# A helical minibinder on the C2 domain of Copine-C

Our starting design was a helical protein of 85 residues, lying against the C2 domain of Copine-C from Dictyostelium discoideum.

Target sequence: VTGKIEISAEEICQTNHHIFLSAEGIGLDKKDLFSSDPYYKIYKTNPNGEQLLVFQSIVIKSNVNPLWPELHMELEKFNGGDMFRELLIEVYDYDSIGAHDLIGITRTTTDAILRGVIEYPLIN

Starting binder: MIKLSGAQQERARRLIEMNKRKAGSPEELRDKQIEALKDIRASGNFGEAELAYFDVIIANLQEANDFDMDFFDAVAYLKFLLASQ

The binder's third and fourth helices made most of the contact. From the third, Tyr53 lay against the target's Phe55, Ser57, Ile58 and Pro69, while Glu50 hydrogen-bonded to its His72. From the fourth, Met69 and Phe72 met the target's Val59 and Tyr94, and Phe80 rested on its Phe55 and Met73.

All structures here were computed, and every effect on binding was inferred from those models rather than measured. Each mutant carried one or two swaps in the binder and was compared with the current lead, the best design up to that point.

## Along the fourth helix

We began with phenylalanine 67 to leucine, and the mutant came out ahead in the prediction. Neither side chain held a steady contact with the target. Elsewhere, the binder's Asp70 lost a salt bridge to the target's Lys61, and its Ala83 lost a backbone hydrogen bond to the target's Lys77, so the contacts did not explain the gain. This became the current lead.

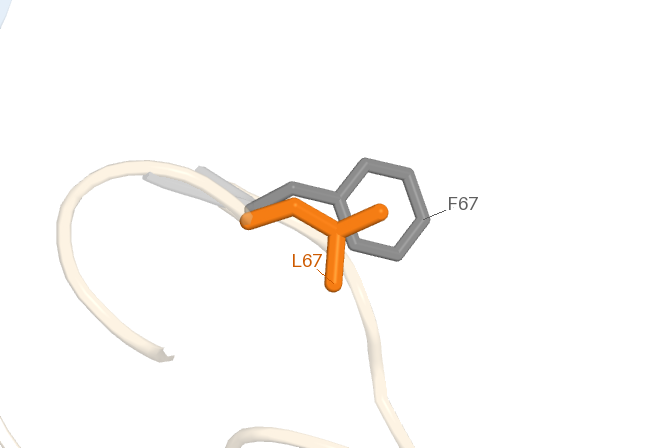
Phenylalanine 67 to leucine, with the old side chain gray and the new one orange; target residues, blue in these close-ups, were too distant to draw here. Each close-up shows one of several predicted models, with close polar atoms joined by dashes; the description keeps to bonds found in a majority of the models.

With phenylalanine 80 to methionine, the modelled interaction got far weaker. The ring had rested on the target's Phe55 and Met73, whereas the mutant could not be placed reliably. Methionine is also hydrophobic, so this patch probably needed the broad, rigid face of a ring as well. We kept Phe80.

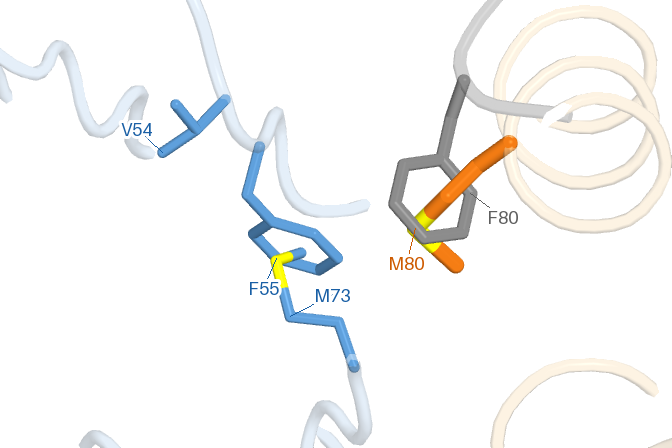
Phenylalanine 80 to methionine, beside the target's Val54, Phe55 and Met73.

Methionine 69 to leucine, paired with phenylalanine 80 to leucine, was expected to be a far weaker binder. Met69 had lain across the target's Val59, Lys61 and Tyr94, its backbone hydrogen-bonded to that tyrosine. No trustworthy pose emerged, and we dropped the pair. Losing the ring at 80 might have been enough, which left the cost at 69 unknown.

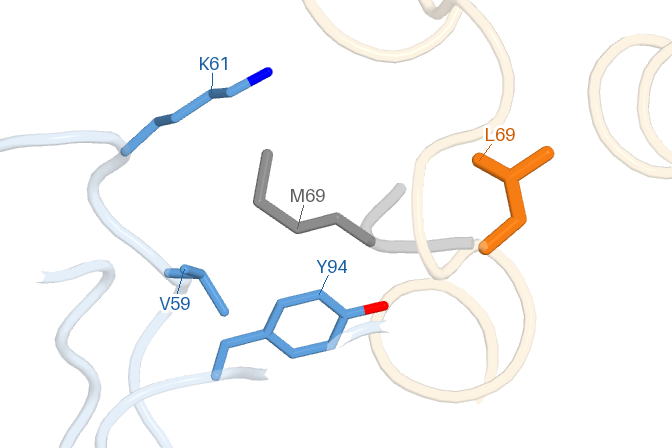
Methionine 69 to leucine, laid onto the earlier design's pose near the target's Val59, Lys61 and Tyr94.

The next mutant combined phenylalanine 72 to tryptophan with phenylalanine 80 to histidine, and it fell far behind in the prediction. Phe72 had nestled among the target's Tyr39, Gln56, Val59, Tyr94 and His100. Both replacements were aromatic, yet the binder found no convincing position. Tryptophan may have been too bulky, or histidine too polar for its hydrophobic neighbours. Neither was kept.

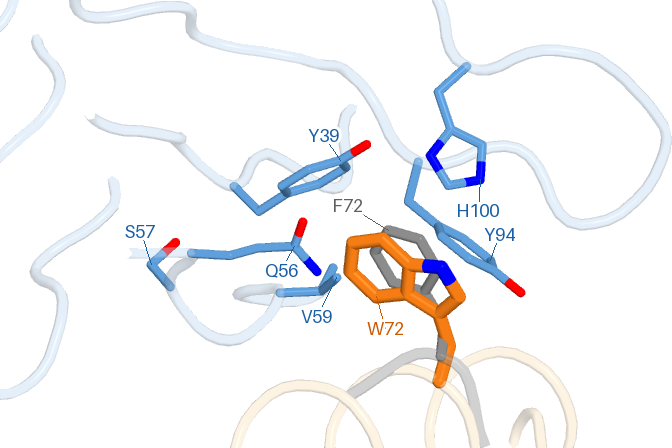
Phenylalanine 72 to tryptophan, among the target's Tyr39, Gln56, Ser57, Val59, Tyr94 and His100.

Methionine 69 to phenylalanine, together with phenylalanine 72 to leucine, also made the modelled interaction much weaker. The original side chains had shared the target's Val59 and Tyr94, and moving the ring one helical turn left the pose uncertain. Shape at each position seemed to matter more than overall hydrophobicity, and the current lead stood.

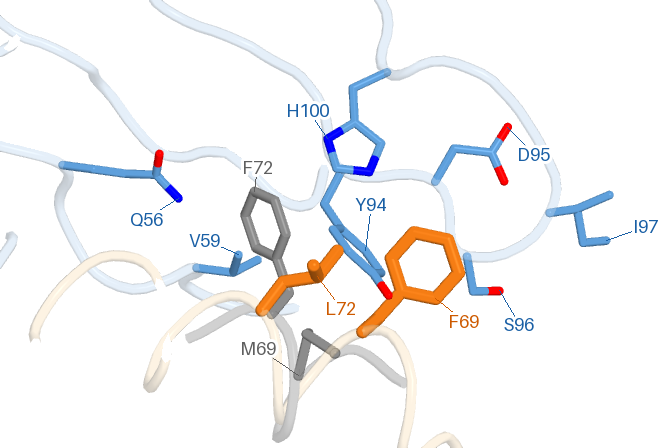
Methionine 69 to phenylalanine and phenylalanine 72 to leucine, laid onto the earlier design's pose near the target's Gln56, Val59, Tyr94 and His100.

## The chain ends and the surface around the target's His72

Changing methionine 1 to glutamine put the mutant far behind in the prediction. In the current lead, Met1 only grazed the target's Glu74, yet the glutamine version had no dependable pose. So faint a contact could not account for the result. Methionine stayed.

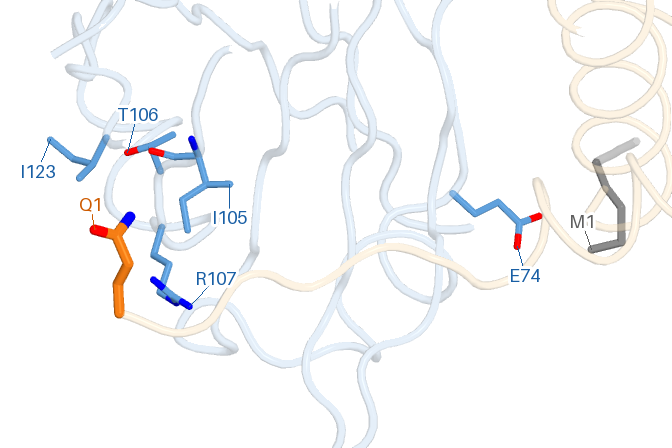
Methionine 1 to glutamine, laid onto the earlier design's pose near the target's Glu74, Ile105, Thr106, Arg107 and Ile123.

Glutamate 50 to aspartate, with serine 84 to asparagine, was expected to give a stronger binder. The shorter acid kept the hydrogen bond to the target's His72 but no longer packed against it. Asn84 settled against the target's Lys77, which serine had only brushed. The binder's Met1, Ala49 and Phe80 also picked up the target's Met73, Phe20 and Leu71, respectively. That suggested a snugger fit, though neither swap could claim it alone. Both entered the current lead.

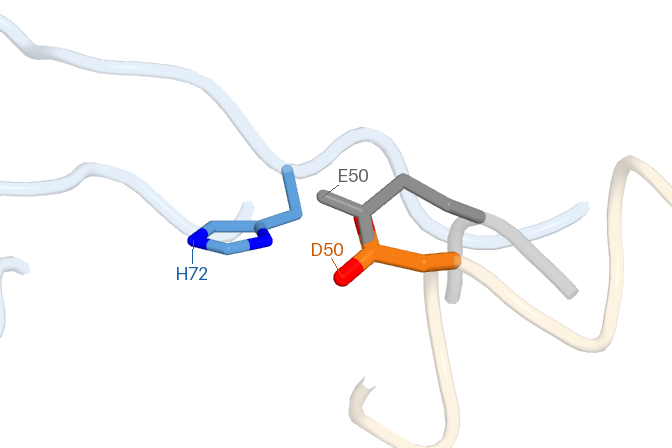
Glutamate 50 to aspartate, next to the target's His72.

For alanine 49 to valine plus alanine 76 to leucine, the modelled interaction weakened sharply. Ala49 had sat against the target's Phe20 and Glu70, and Ala76 against its Gln56. With the larger side chains there was no credible placement, perhaps because one or both propped the surfaces apart. We retained the alanines.

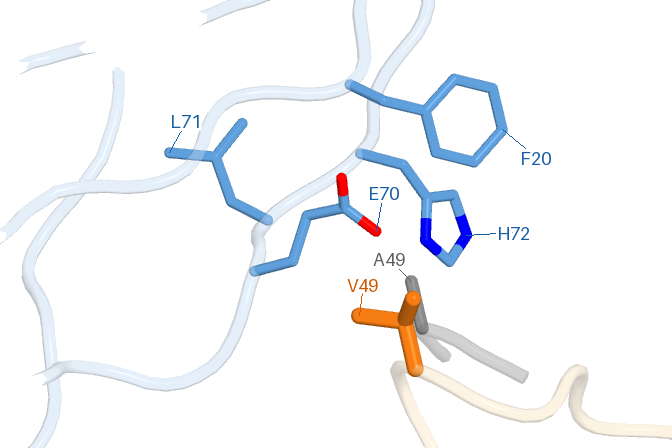
Alanine 49 to valine, by the target's Phe20, Glu70, Leu71 and His72.

## On and beside the fourth helix's contact face

Phenylalanine 71 to isoleucine and lysine 79 to glutamine together came out ahead in the prediction. Neither position touched the target steadily, before or after. The binder's Tyr53 gained contact with the target's Ser57, while its Ala49 lost the target's Glu70. Any benefit was presumably indirect, perhaps through how the helices settled. We carried both forward.

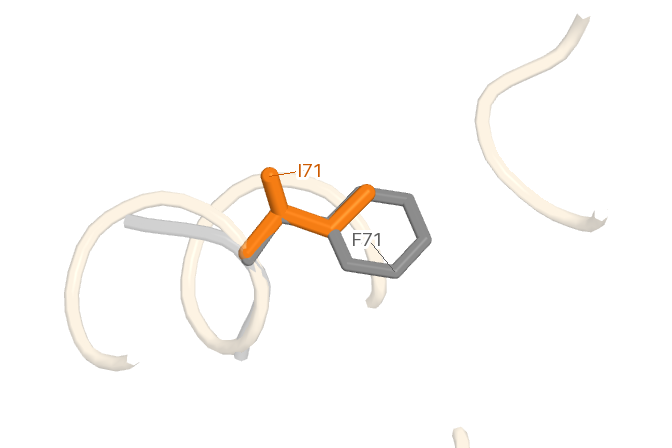
Phenylalanine 71 to isoleucine, with no target residue near enough to draw.

The mutant with phenylalanine 80 to leucine and alanine 83 to valine was expected to bind far more weakly. Leucine still reached the target's Phe55 but missed Leu71 and Met73, and valine lost alanine's faint touch on the target's Lys77. The binder's Tyr53 also shifted its hydrogen bond from the backbone of the target's Pro69 to that of Ile58. We discarded the pair, which fitted the idea that position 80 needed a broad hydrophobic ring.

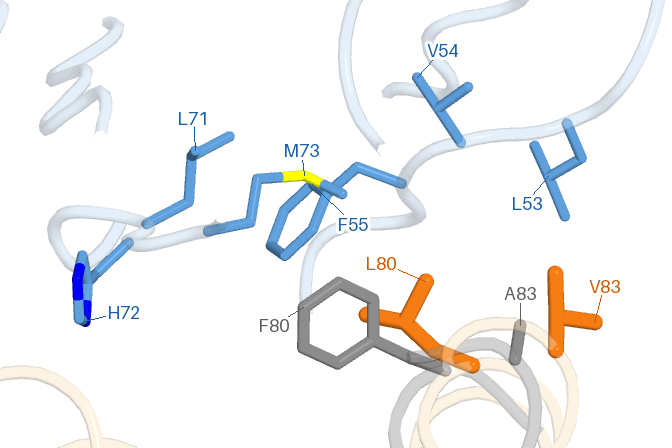
Phenylalanine 80 to leucine and alanine 83 to valine, opposite the target's Leu53, Val54, Phe55, Leu71, His72 and Met73.

When aspartate 73 went to glutamine, the modelled interaction got weaker. Glutamine still touched the target's Ile58 and hydrogen-bonded to the backbone of its Val59, but no longer packed on that valine. The short, charged aspartate apparently suited this loop better, and it stayed.

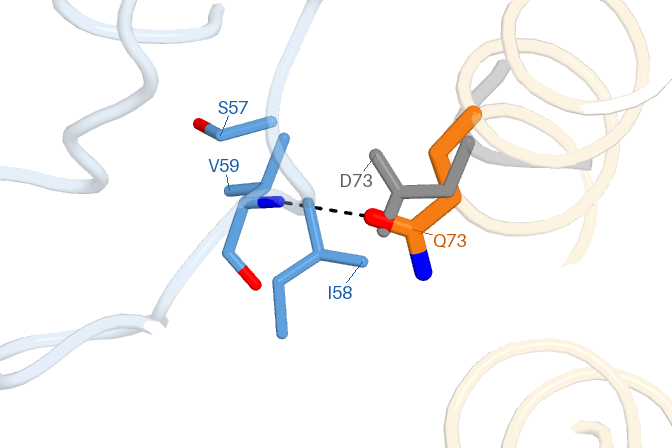
Aspartate 73 to glutamine, against the target's Ser57, Ile58 and Val59.

Aspartate 50 to leucine, with aspartate 66 to serine, came out about level in the prediction. Leucine gave up the hydrogen bond to the target's His72. Asp66 had by now formed a salt bridge with the target's Lys61, which serine reduced to simple contact. Among other shifts, the binder's Asp68 gained packing and a hydrogen bond with the target's Tyr94, possibly offsetting the losses. The current lead was unchanged.

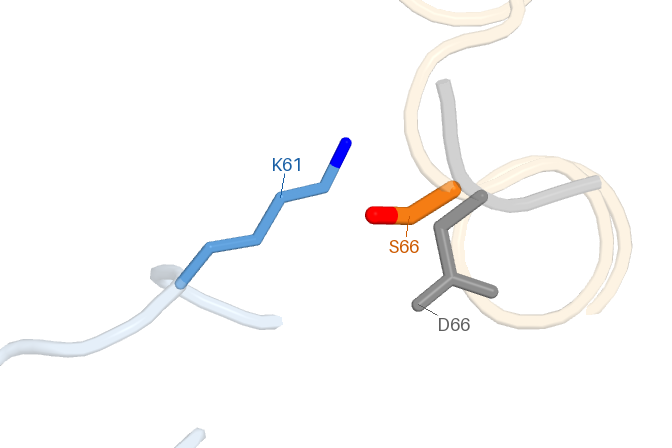
Aspartate 66 to serine, near the target's Lys61.

## The target's Tyr94 and Ile58 patches and their surroundings

Glutamine 33 to leucine, alongside phenylalanine 72 to methionine, was expected to make a weaker binder. Position 33 had no steady target contact either way. Met72 reached the target's Tyr39, Tyr94 and His100 but missed Gln56 and Val59, and the binder's Asp73 slipped off that valine too. Poorer filling around position 72 was the likelier cause, and we kept neither swap.

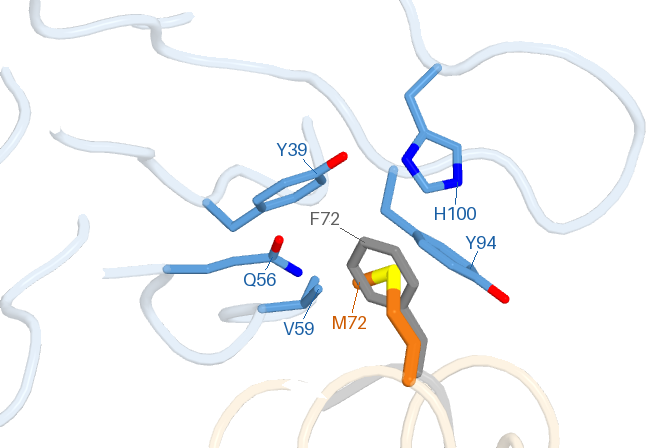
Phenylalanine 72 to methionine, amid the target's Tyr39, Gln56, Val59, Tyr94 and His100.

Tyrosine 53 to tryptophan left the modelled interaction essentially unchanged. The larger ring preserved the packing on the target's Phe55, Ser57, Ile58, Pro69 and Glu70, added Leu71, and hydrogen-bonded to the backbone of Glu70 instead of Pro69. Either aromatic seemed able to cover this surface, so tyrosine remained.

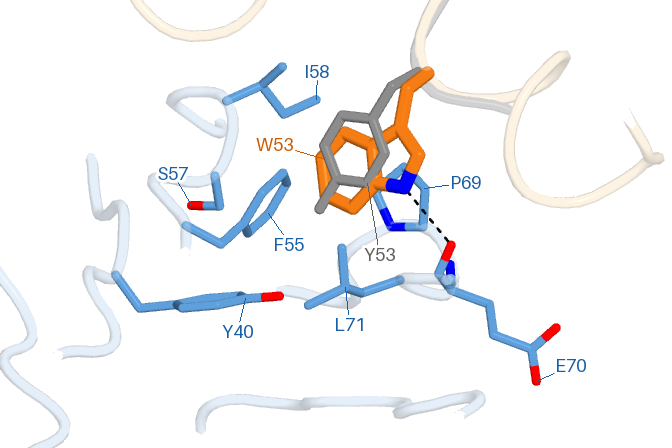
Tyrosine 53 to tryptophan, over the target's Tyr40, Phe55, Ser57, Ile58, Pro69, Glu70 and Leu71.

Methionine 1 to serine, combined with tyrosine 53 to asparagine, finished far behind in the prediction. Ser1 traded the target's His18, His72 and Met73 for packing and a backbone hydrogen bond with Glu74. Asn53 bonded to the backbone of the target's Glu70 but lost all of the ring's packing. Hydrogen bonds apparently could not replace that buried surface, though the swaps' shares could not be separated. We set both aside.

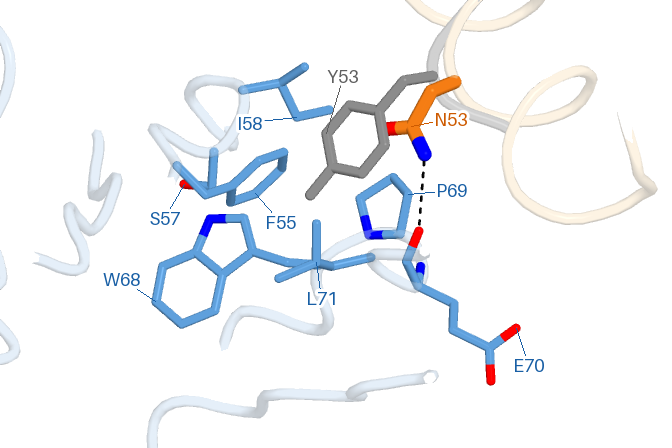
Tyrosine 53 to asparagine, facing the target's Phe55, Ser57, Ile58, Trp68, Pro69, Glu70 and Leu71.

On its own, phenylalanine 72 to leucine made the modelled interaction far weaker. Of the ring's partners on the target, leucine retained only Tyr94, and the binder's Asp73 again lost its packing on the target's Val59. Leucine was probably too small to span this site. Phe72 stayed.

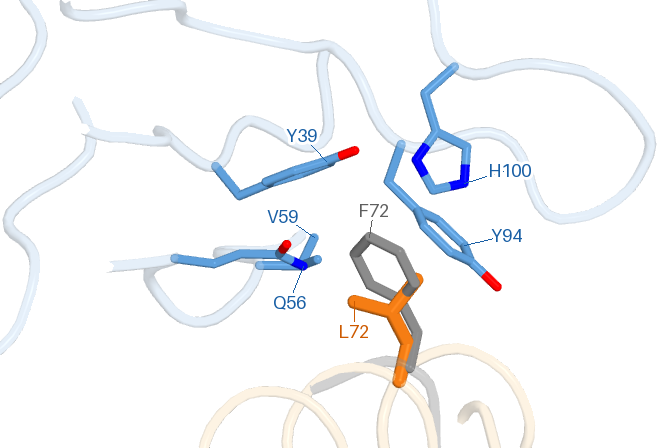
Phenylalanine 72 to leucine, with the target's Tyr39, Gln56, Val59, Tyr94 and His100.

Lysine 3 to proline was expected to bind about as well as the current lead, and was not adopted. Lysine's glancing contact with the target's Glu74 disappeared, as did the packing of the binder's Met1 on the target's His18, His72 and Met73. Small gains at binder positions 50 and 53 may have compensated, but those Met1 contacts looked dispensable.

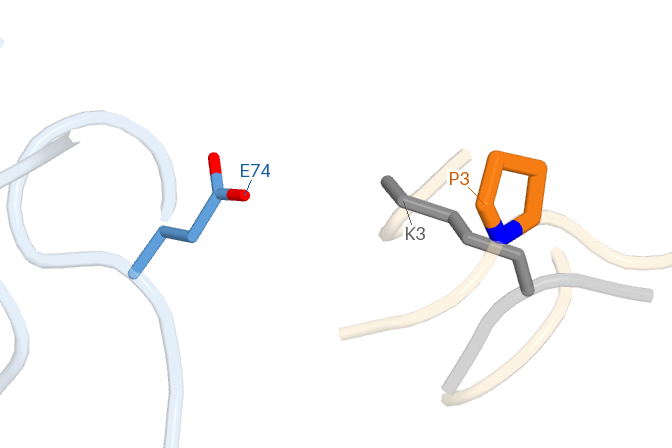
Lysine 3 to proline, near the target's Glu74.

## The whole interface

The best design carried glutamate 50 to aspartate, phenylalanine 67 to leucine, phenylalanine 71 to isoleucine, lysine 79 to glutamine and serine 84 to asparagine. It came out far ahead of the start in the prediction, with a confidently modelled interface.

Final binder: MIKLSGAQQERARRLIEMNKRKAGSPEELRDKQIEALKDIRASGNFGEADLAYFDVIIANLQEANDLDMDIFDAVAYLQFLLANQ

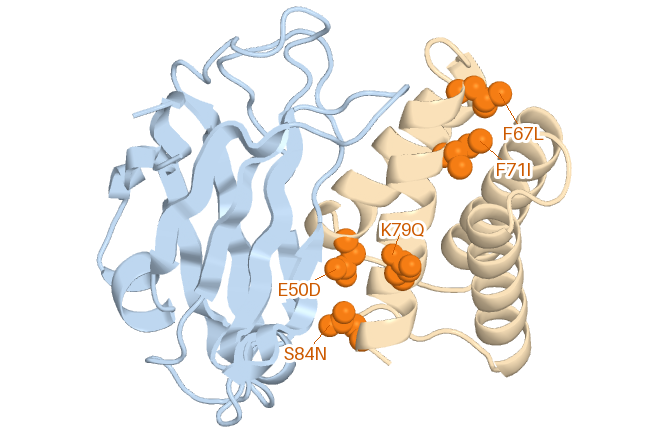
The final complex, with the target pale blue, the binder pale orange and the side chains that differ from the start as orange spheres.

So what did this target want? The predictions favored aromatic rings at binder positions 72, 80 and 53: phenylalanine between the target's Tyr39, Val59, Tyr94 and His100; phenylalanine on its Phe55, Leu71 and Met73; and tyrosine or tryptophan across its Ile58 and Pro69. Around them, they favored a short aspartate at 73 and, on evidence from paired swaps only, methionine at 69, alanines at 49 and 76, and aspartate at 50 with asparagine at 84. Met1 was worth keeping, for unclear reasons, and gains also came from swaps off the contact face.

The things to avoid were replacing those rings with aliphatic or small polar side chains, enlarging the close-set alanines together, and assuming that a preserved hydrogen bond would make up for lost packing.